The target is a bacterial acylphosphatase.

Target sequence: MPCLHCIVEGRVQGVGFRYFAENQALALGLSGWVRNLRDGSVETEAEGPREALEQYLAALRRGPAFARVSALRETWSEAEGRLQGFRVERTL

Starting minibinder sequence: MDVYRRFLREAARIFREYLRRGESPEELARKLLRLMARYLREFEDVDEDELADAAIGGLHFVLAEEARRARERQ

In silico complex, binder last:
């Protein structure tokens, strides 16, 4: 089962991005997490069917209103099977 | 359910009322500030910036909800 890791750059913090990502992931049945990084980017990891992960990735590239995604770095790997549910991590 | 998810749901209710009842932006702001003040008072470990971010998350949820309702009426 594939795993998708993304670093999302741009105006992506303070605009509800993590909760947008959670909503997308839950609607797609994905497990994983999303968090803010100190450099202003958003990091996320998700596990699930390839098709669902590709829809998640497309949603991240689009972003919610008020966000501006300037770059997205994606990395695909094999799922470790450790992720259960989807979590929004607090900054700090 | 963590405190920020609870706050998001309450903020979403306030946004929904605003959109459906045509309330003024000032009334919206007052309700949101009261809600934020309550959470900051009642929970020692909550962060104001995290609450604000969750409120915006609530707005995104309501906007998506209203868009779906509009499409379903078409």
């Amino acid at each position: 089962m594939p795993c998708l890791h993304c670093i999302v750059e741009g105006r992506v913090q303070g605009v509800g991005f993590r909760y947008f990502a959670e909503n997308q992931a839950l609607a797609l049945g994905l497990s994983g997490w999303v968090r803010n990084l100190r450099d202003g980017s958003v990091e996320t990891e998700a596990e699930g069917p390839r098709e669902a992960l590709e829809q998640y990735l497309a949603a991240l590239r689009r972003g919610p209103a008020f966000a501006r995604v300037s770059a997205l770095r994606e990395t695909w790997s094999e799922a470790e099977g450790r992720l259960q549910g989807f979590r929004v991590e607090r900054t700090l | 359910m963590d405190v920020y998810r609870r706050f998001l749901r309450e903020a979403a209710r306030i946004f929904r009322e605003y959109l459906r009842r045509g309330e003024s932006p000032e009334e919206l702001a007052r309700k949101l500030l009261r809600l934020m003040a309550r959470y900051l008072r009642e929970f020692e470990d909550v962060d104001e910036d995290e609450l604000a971010d969750a409120a915006i998350g609530g707005l995104h949820f309501v906007l998506a909800e209203e868009a779906r309702r509009a499409r379903e009426r078409q």

All structures and changes in binding described here are computed, not measured.

Does A29F disrupt the binder's association with the target? The baseline is the starting design, whose A29 sits in helix 2 without steady target contact.

Prediction: No, association is essentially unaffected. F29 makes no steady contact either, and the baseline stays.

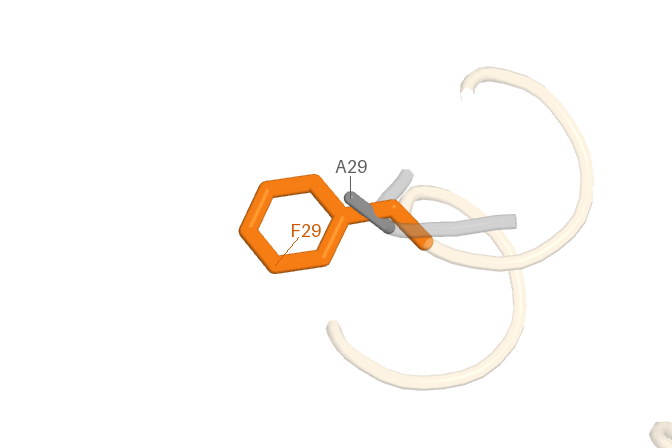
A29F, with no target residue near enough to draw; close-ups show old side chains in gray, new ones in orange and target residues in blue. In every panel, a dashed line is a polar contact in that particular model; the discussion ignores those that don't recur across predictions.

Suppose someone swapped in Y4V/A54G. Would that be an upgrade for binding? Binder Y4, in helix 1, rests against target R90, and A54, in helix 3, against target Y19.

Prediction: No, a large downgrade, with no reliable bound structure. Both mutations shrink a packing surface, and glycine may also loosen the helix.

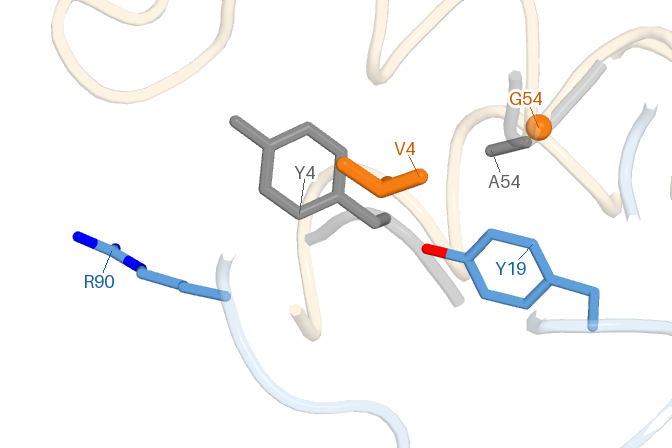
Y4V/A54G with target Y19 and R90.

What does Y4E/H60L do to binding? Besides Y4, this replaces binder H60 in helix 3, which hydrogen-bonds to the target's V15 backbone and touches its G16, P64, A65 and F66.

Prediction: It weakens binding greatly, leaving the placement uncertain. Leucine's side chain cannot make that hydrogen bond and glutamate lacks tyrosine's ring; either loss could matter.

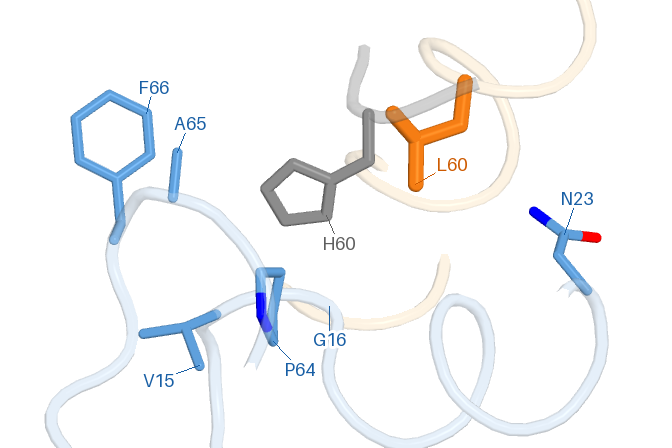
H60L with target V15, G16 and P64 to F66.

Is R5E/E50K deleterious to binding? Binder R5, in helix 1, forms a salt bridge with target E22. E50, in helix 3, forms one with target R18 and hydrogen-bonds to target T91.

Prediction: Yes, severely, and no convincing complex emerges. Both reversals would bring like charges together, probably turning attraction into repulsion.

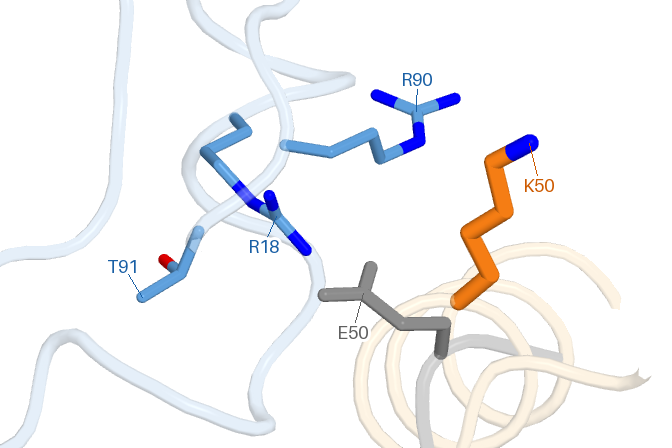
E50K with target R18, R90 and T91.

Does R5N, which replaces the binder's partner for target E22, disrupt association?

Prediction: Yes, association is disrupted, so the baseline stays. N5 only grazes target Y19 and E22, apparently offering little in return for the lost salt bridge.

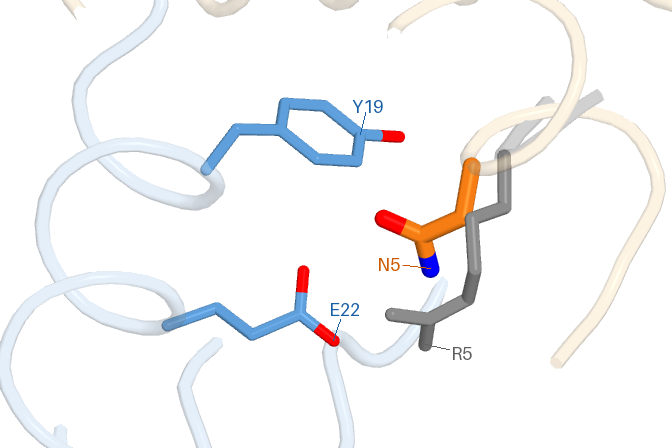
R5N with target Y19 and E22.

Would swapping in D53A/L59V be an upgrade? In binder helix 3, D53 touches target G14, hydrogen-bonds to the V15 and G16 backbone and pairs with R18. Binder L59 leans on target F66.

Prediction: No, a steep downgrade, without a dependable binding position. A carboxylate suits backbone NH groups beside an arginine, and alanine cannot imitate it, though the shorter valine may share the blame.

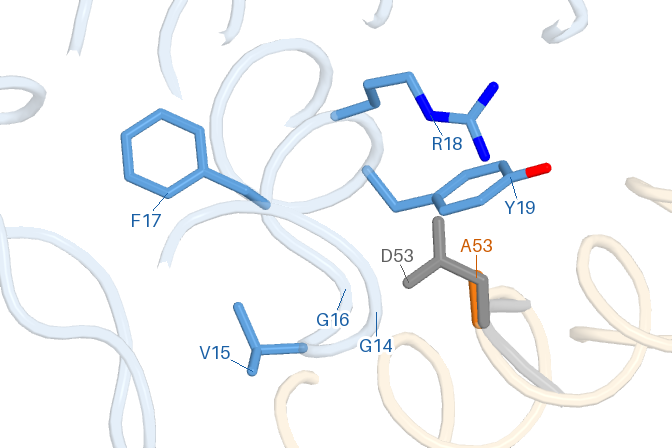
D53A, overlaid on the earlier design's pose, with target G14 to Y19.

What does Y4K/I56M do to binding? Binder Y4 contacts target R90, while I56, in helix 3, lies against target V15 and G16.

Prediction: It weakens binding sharply, and the complex is poorly defined. Lysine could repel target R90, but its effect cannot be separated from methionine's.

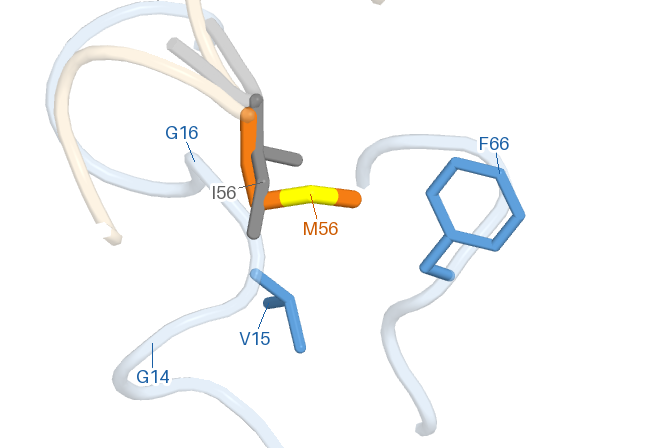
I56M with target G14, V15, G16 and F66.

Is Y4F/R5K deleterious? These binder positions meet target R90 and E22, respectively.

Prediction: Yes, deleterious, and neither mutation is kept. F4 still lies against R90 and K5 still bridges to E22, so the contacts do not explain the decline.

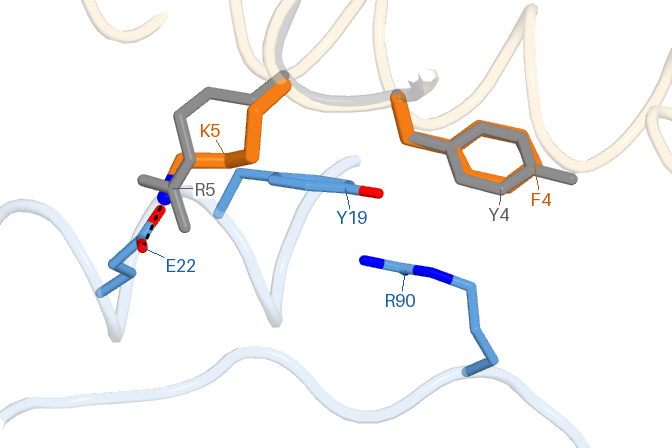
Y4F/R5K with target Y19, E22 and R90.

Does Y4F/E50R disrupt association? Binder Y4 touches target R90, and E50 engages target R18 and T91.

Prediction: Yes, association is badly disrupted, with no credible docking. F4 allowed a defined complex in the previous variant, so suspicion falls on placing an arginine opposite target R18.

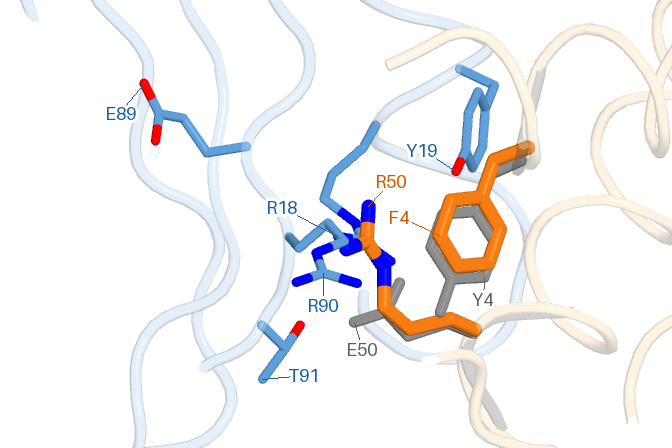
Y4F/E50R, overlaid on the earlier design's pose, with target R18, Y19 and E89 to T91.

Suppose R5H replaced the binder arginine that pairs with target E22. Would that be an upgrade?

Prediction: Yes, an upgrade, and it becomes the baseline. H5 hydrogen-bonds to E22 and nestles against target Y19, E22 and V88. Its ring seems to combine polar contact with packing in a way that arginine, lysine and asparagine do not.

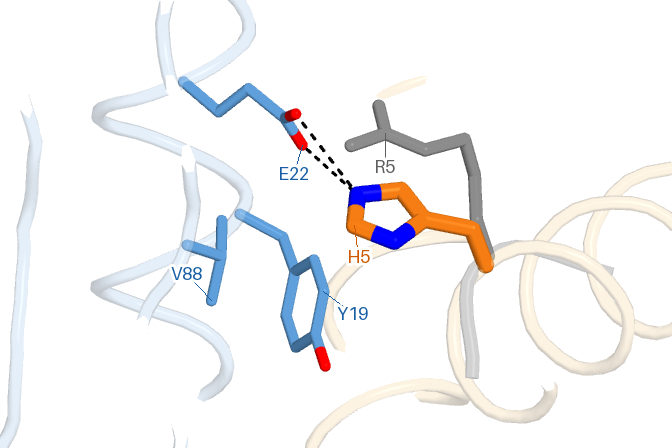
R5H with target Y19, E22 and V88.

What does E50R/F61W do to binding? Binder E50 holds target R18 and T91, whereas F61, in helix 3, only brushes target N23.

Prediction: It weakens binding greatly, leaving no trustworthy complex. Repulsion from target R18 is again plausible, although tryptophan's bulk may contribute.

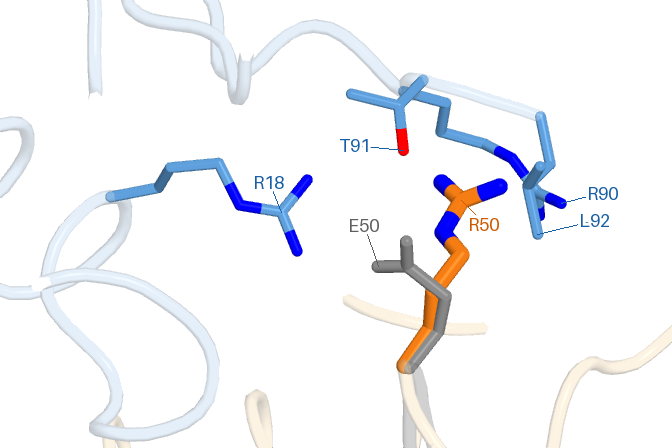
E50R, overlaid on the earlier design's pose, with target R18 and R90 to L92.

Is A54L/F61Q deleterious? Binder A54 sits against target Y19, and F61 hardly reaches target N23.

Prediction: Yes, strongly, and the binder finds no clear position. Leucine may crowd Y19, or losing phenylalanine may unsettle the binder's fold.

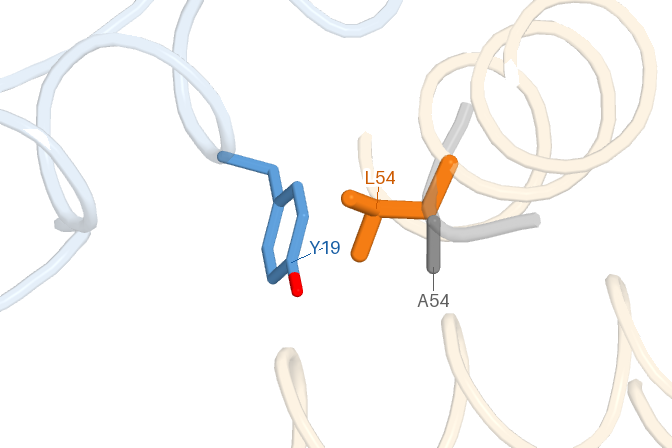
A54L with target Y19.

Does A29F/H60N disrupt association? Binder A29 has no steady target partner. H60 hydrogen-bonds to the target's V15 backbone and now touches its G16, P64 and F66.

Prediction: No, association is promoted, and both mutations join the baseline. N60 keeps the hydrogen bond and the P64 contact but drops the others, and binder I56 loses target G16. A29F alone was neutral earlier, which points toward H60N, although the contacts do not account for the gain.

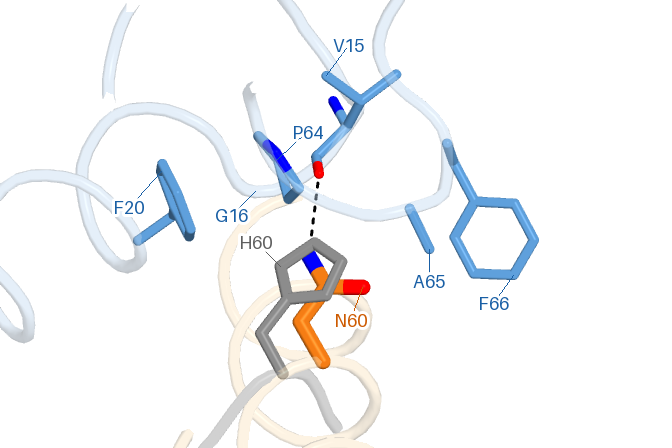
H60N with target V15, G16, F20 and P64 to F66.

Would H5T/E44P be an upgrade? Binder H5 engages target Y19, E22 and V88, while E44 lies in a loop without lasting target contact.

Prediction: No, a major downgrade. Neither new residue holds on to the target. Threonine is probably too short to replace the ring, and proline might also distort the loop.

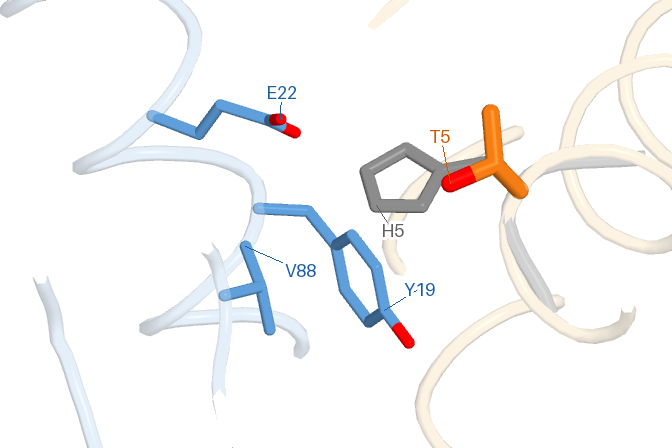
H5T with target Y19, E22 and V88.

What does N60D do to binding? Binder N60 hydrogen-bonds to the target's V15 backbone and touches its P64.

Prediction: It weakens binding greatly. D60 still touches P64 but hydrogen-bonds to the target's A65 backbone instead. Histidine and asparagine can donate a hydrogen bond, whereas aspartate and leucine cannot, suggesting that the V15 carbonyl needs a donor.

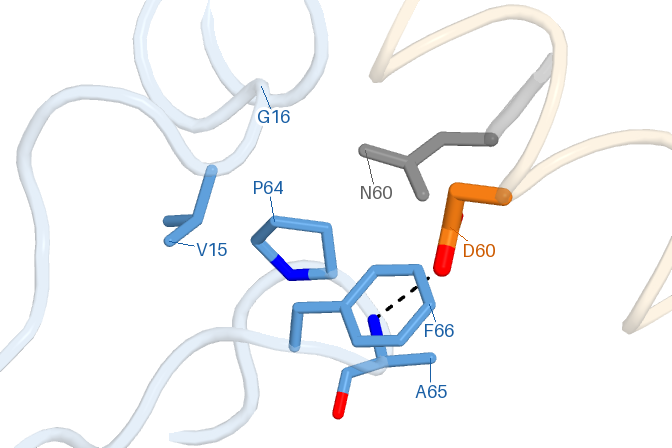
N60D with target V15, G16 and P64 to F66.

Is E50A/D53I deleterious? Both binder acids pair with target R18. E50 also reaches target T91, and D53 the target's G14 to G16 loop.

Prediction: Yes, severely, with no reliable bound arrangement. Nonpolar replacements presumably leave R18 and the loop backbone without partners.

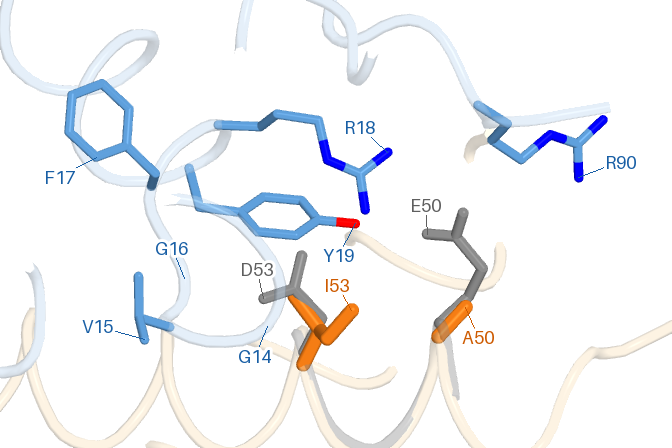
E50A/D53I, overlaid on the earlier design's pose, with target G14 to Y19 and R90.

Does P25I/I56M disrupt association? Binder P25, in helix 2, has no steady target contact, and I56 now touches only target V15.

Prediction: No, association is promoted, and both mutations enter the baseline. I25 stays off the target, while M56 reaches both V15 and F66. The longer, flexible side chain may suit this hydrophobic patch, though P25I could help through the fold. The earlier setback with I56M may therefore reflect Y4K or the different baseline.

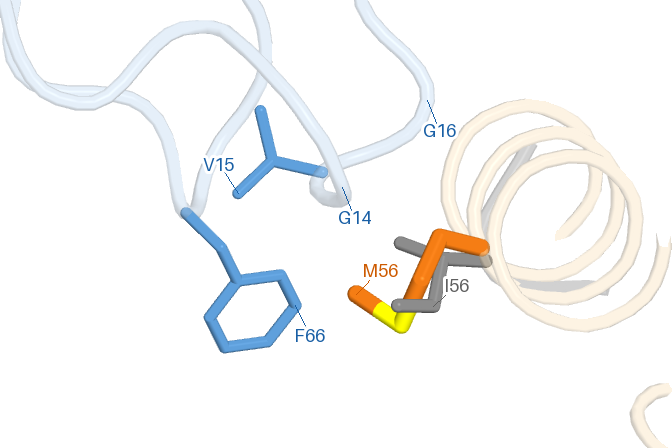
I56M with target G14, V15, G16 and F66.

Suppose someone swapped in L8F/D53Y. Would that be an upgrade? Binder L8, in helix 1, contacts target Y19, and D53 engages the target's G14 to G16 loop and R18.

Prediction: No, a large downgrade, without a convincing complex. Tyrosine removes the charge and probably crowds the loop, and phenylalanine may fit poorly against Y19.

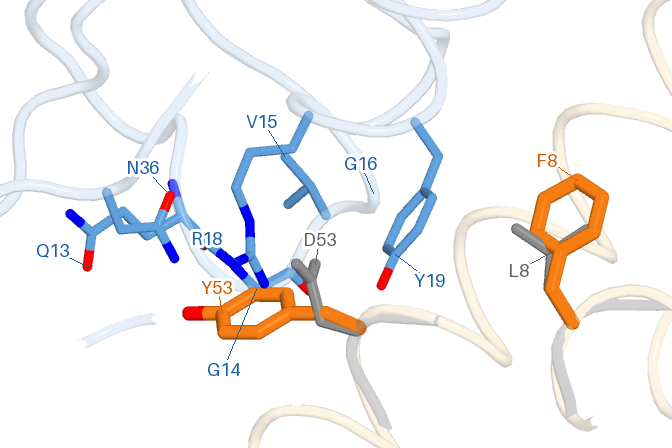
L8F/D53Y, overlaid on the earlier design's pose, with target Q13 to G16, R18, Y19 and N36.

The best design carries R5H/P25I/A29F/I56M/H60N. It is predicted to bind far better than the start, with a confidently modelled interface.

Final sequence: MDVYHRFLREAARIFREYLRRGESIEELFRKLLRLMARYLREFEDVDEDELADAAMGGLNFVLAEEARRARERQ

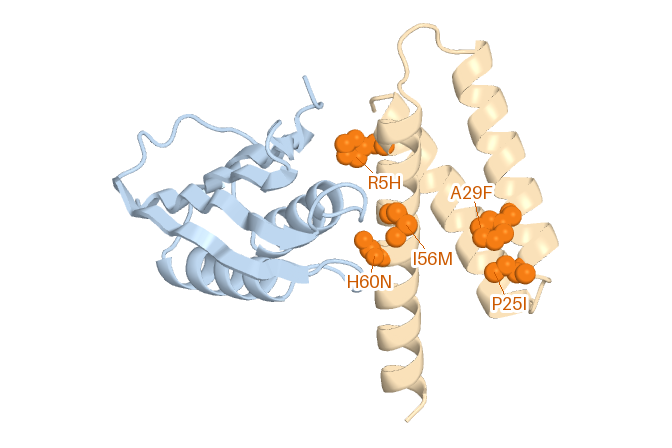
The final complex, with the target in pale blue, the binder in pale orange and the changed side chains as orange spheres.

The predictions favor a binder that meets this target with helices 1 and 3. In helix 3, they favor acids at 50 and 53 facing target R18, with D53 also hydrogen-bonding to the target's V15 and G16 backbone. Binder position 60 appears to need a hydrogen-bond donor for target V15, preferably asparagine. Hydrophobic M56 and L59 cover target F66, and small A54 fits against target Y19.

In helix 1, the predictions favor histidine at 5, which combines packing with a hydrogen bond to target E22. Binder L8 adds contact with target Y19, and Y4 rests on target R90, which also forms a salt bridge with the binder's nearby D2.

The clearest substitutions to avoid are aspartate at 60 and asparagine at 5, each unfavorable alone. Losing or reversing the charge at 50 or 53, replacing Y4 and resizing A54 also look risky, though these were only tested alongside other mutations.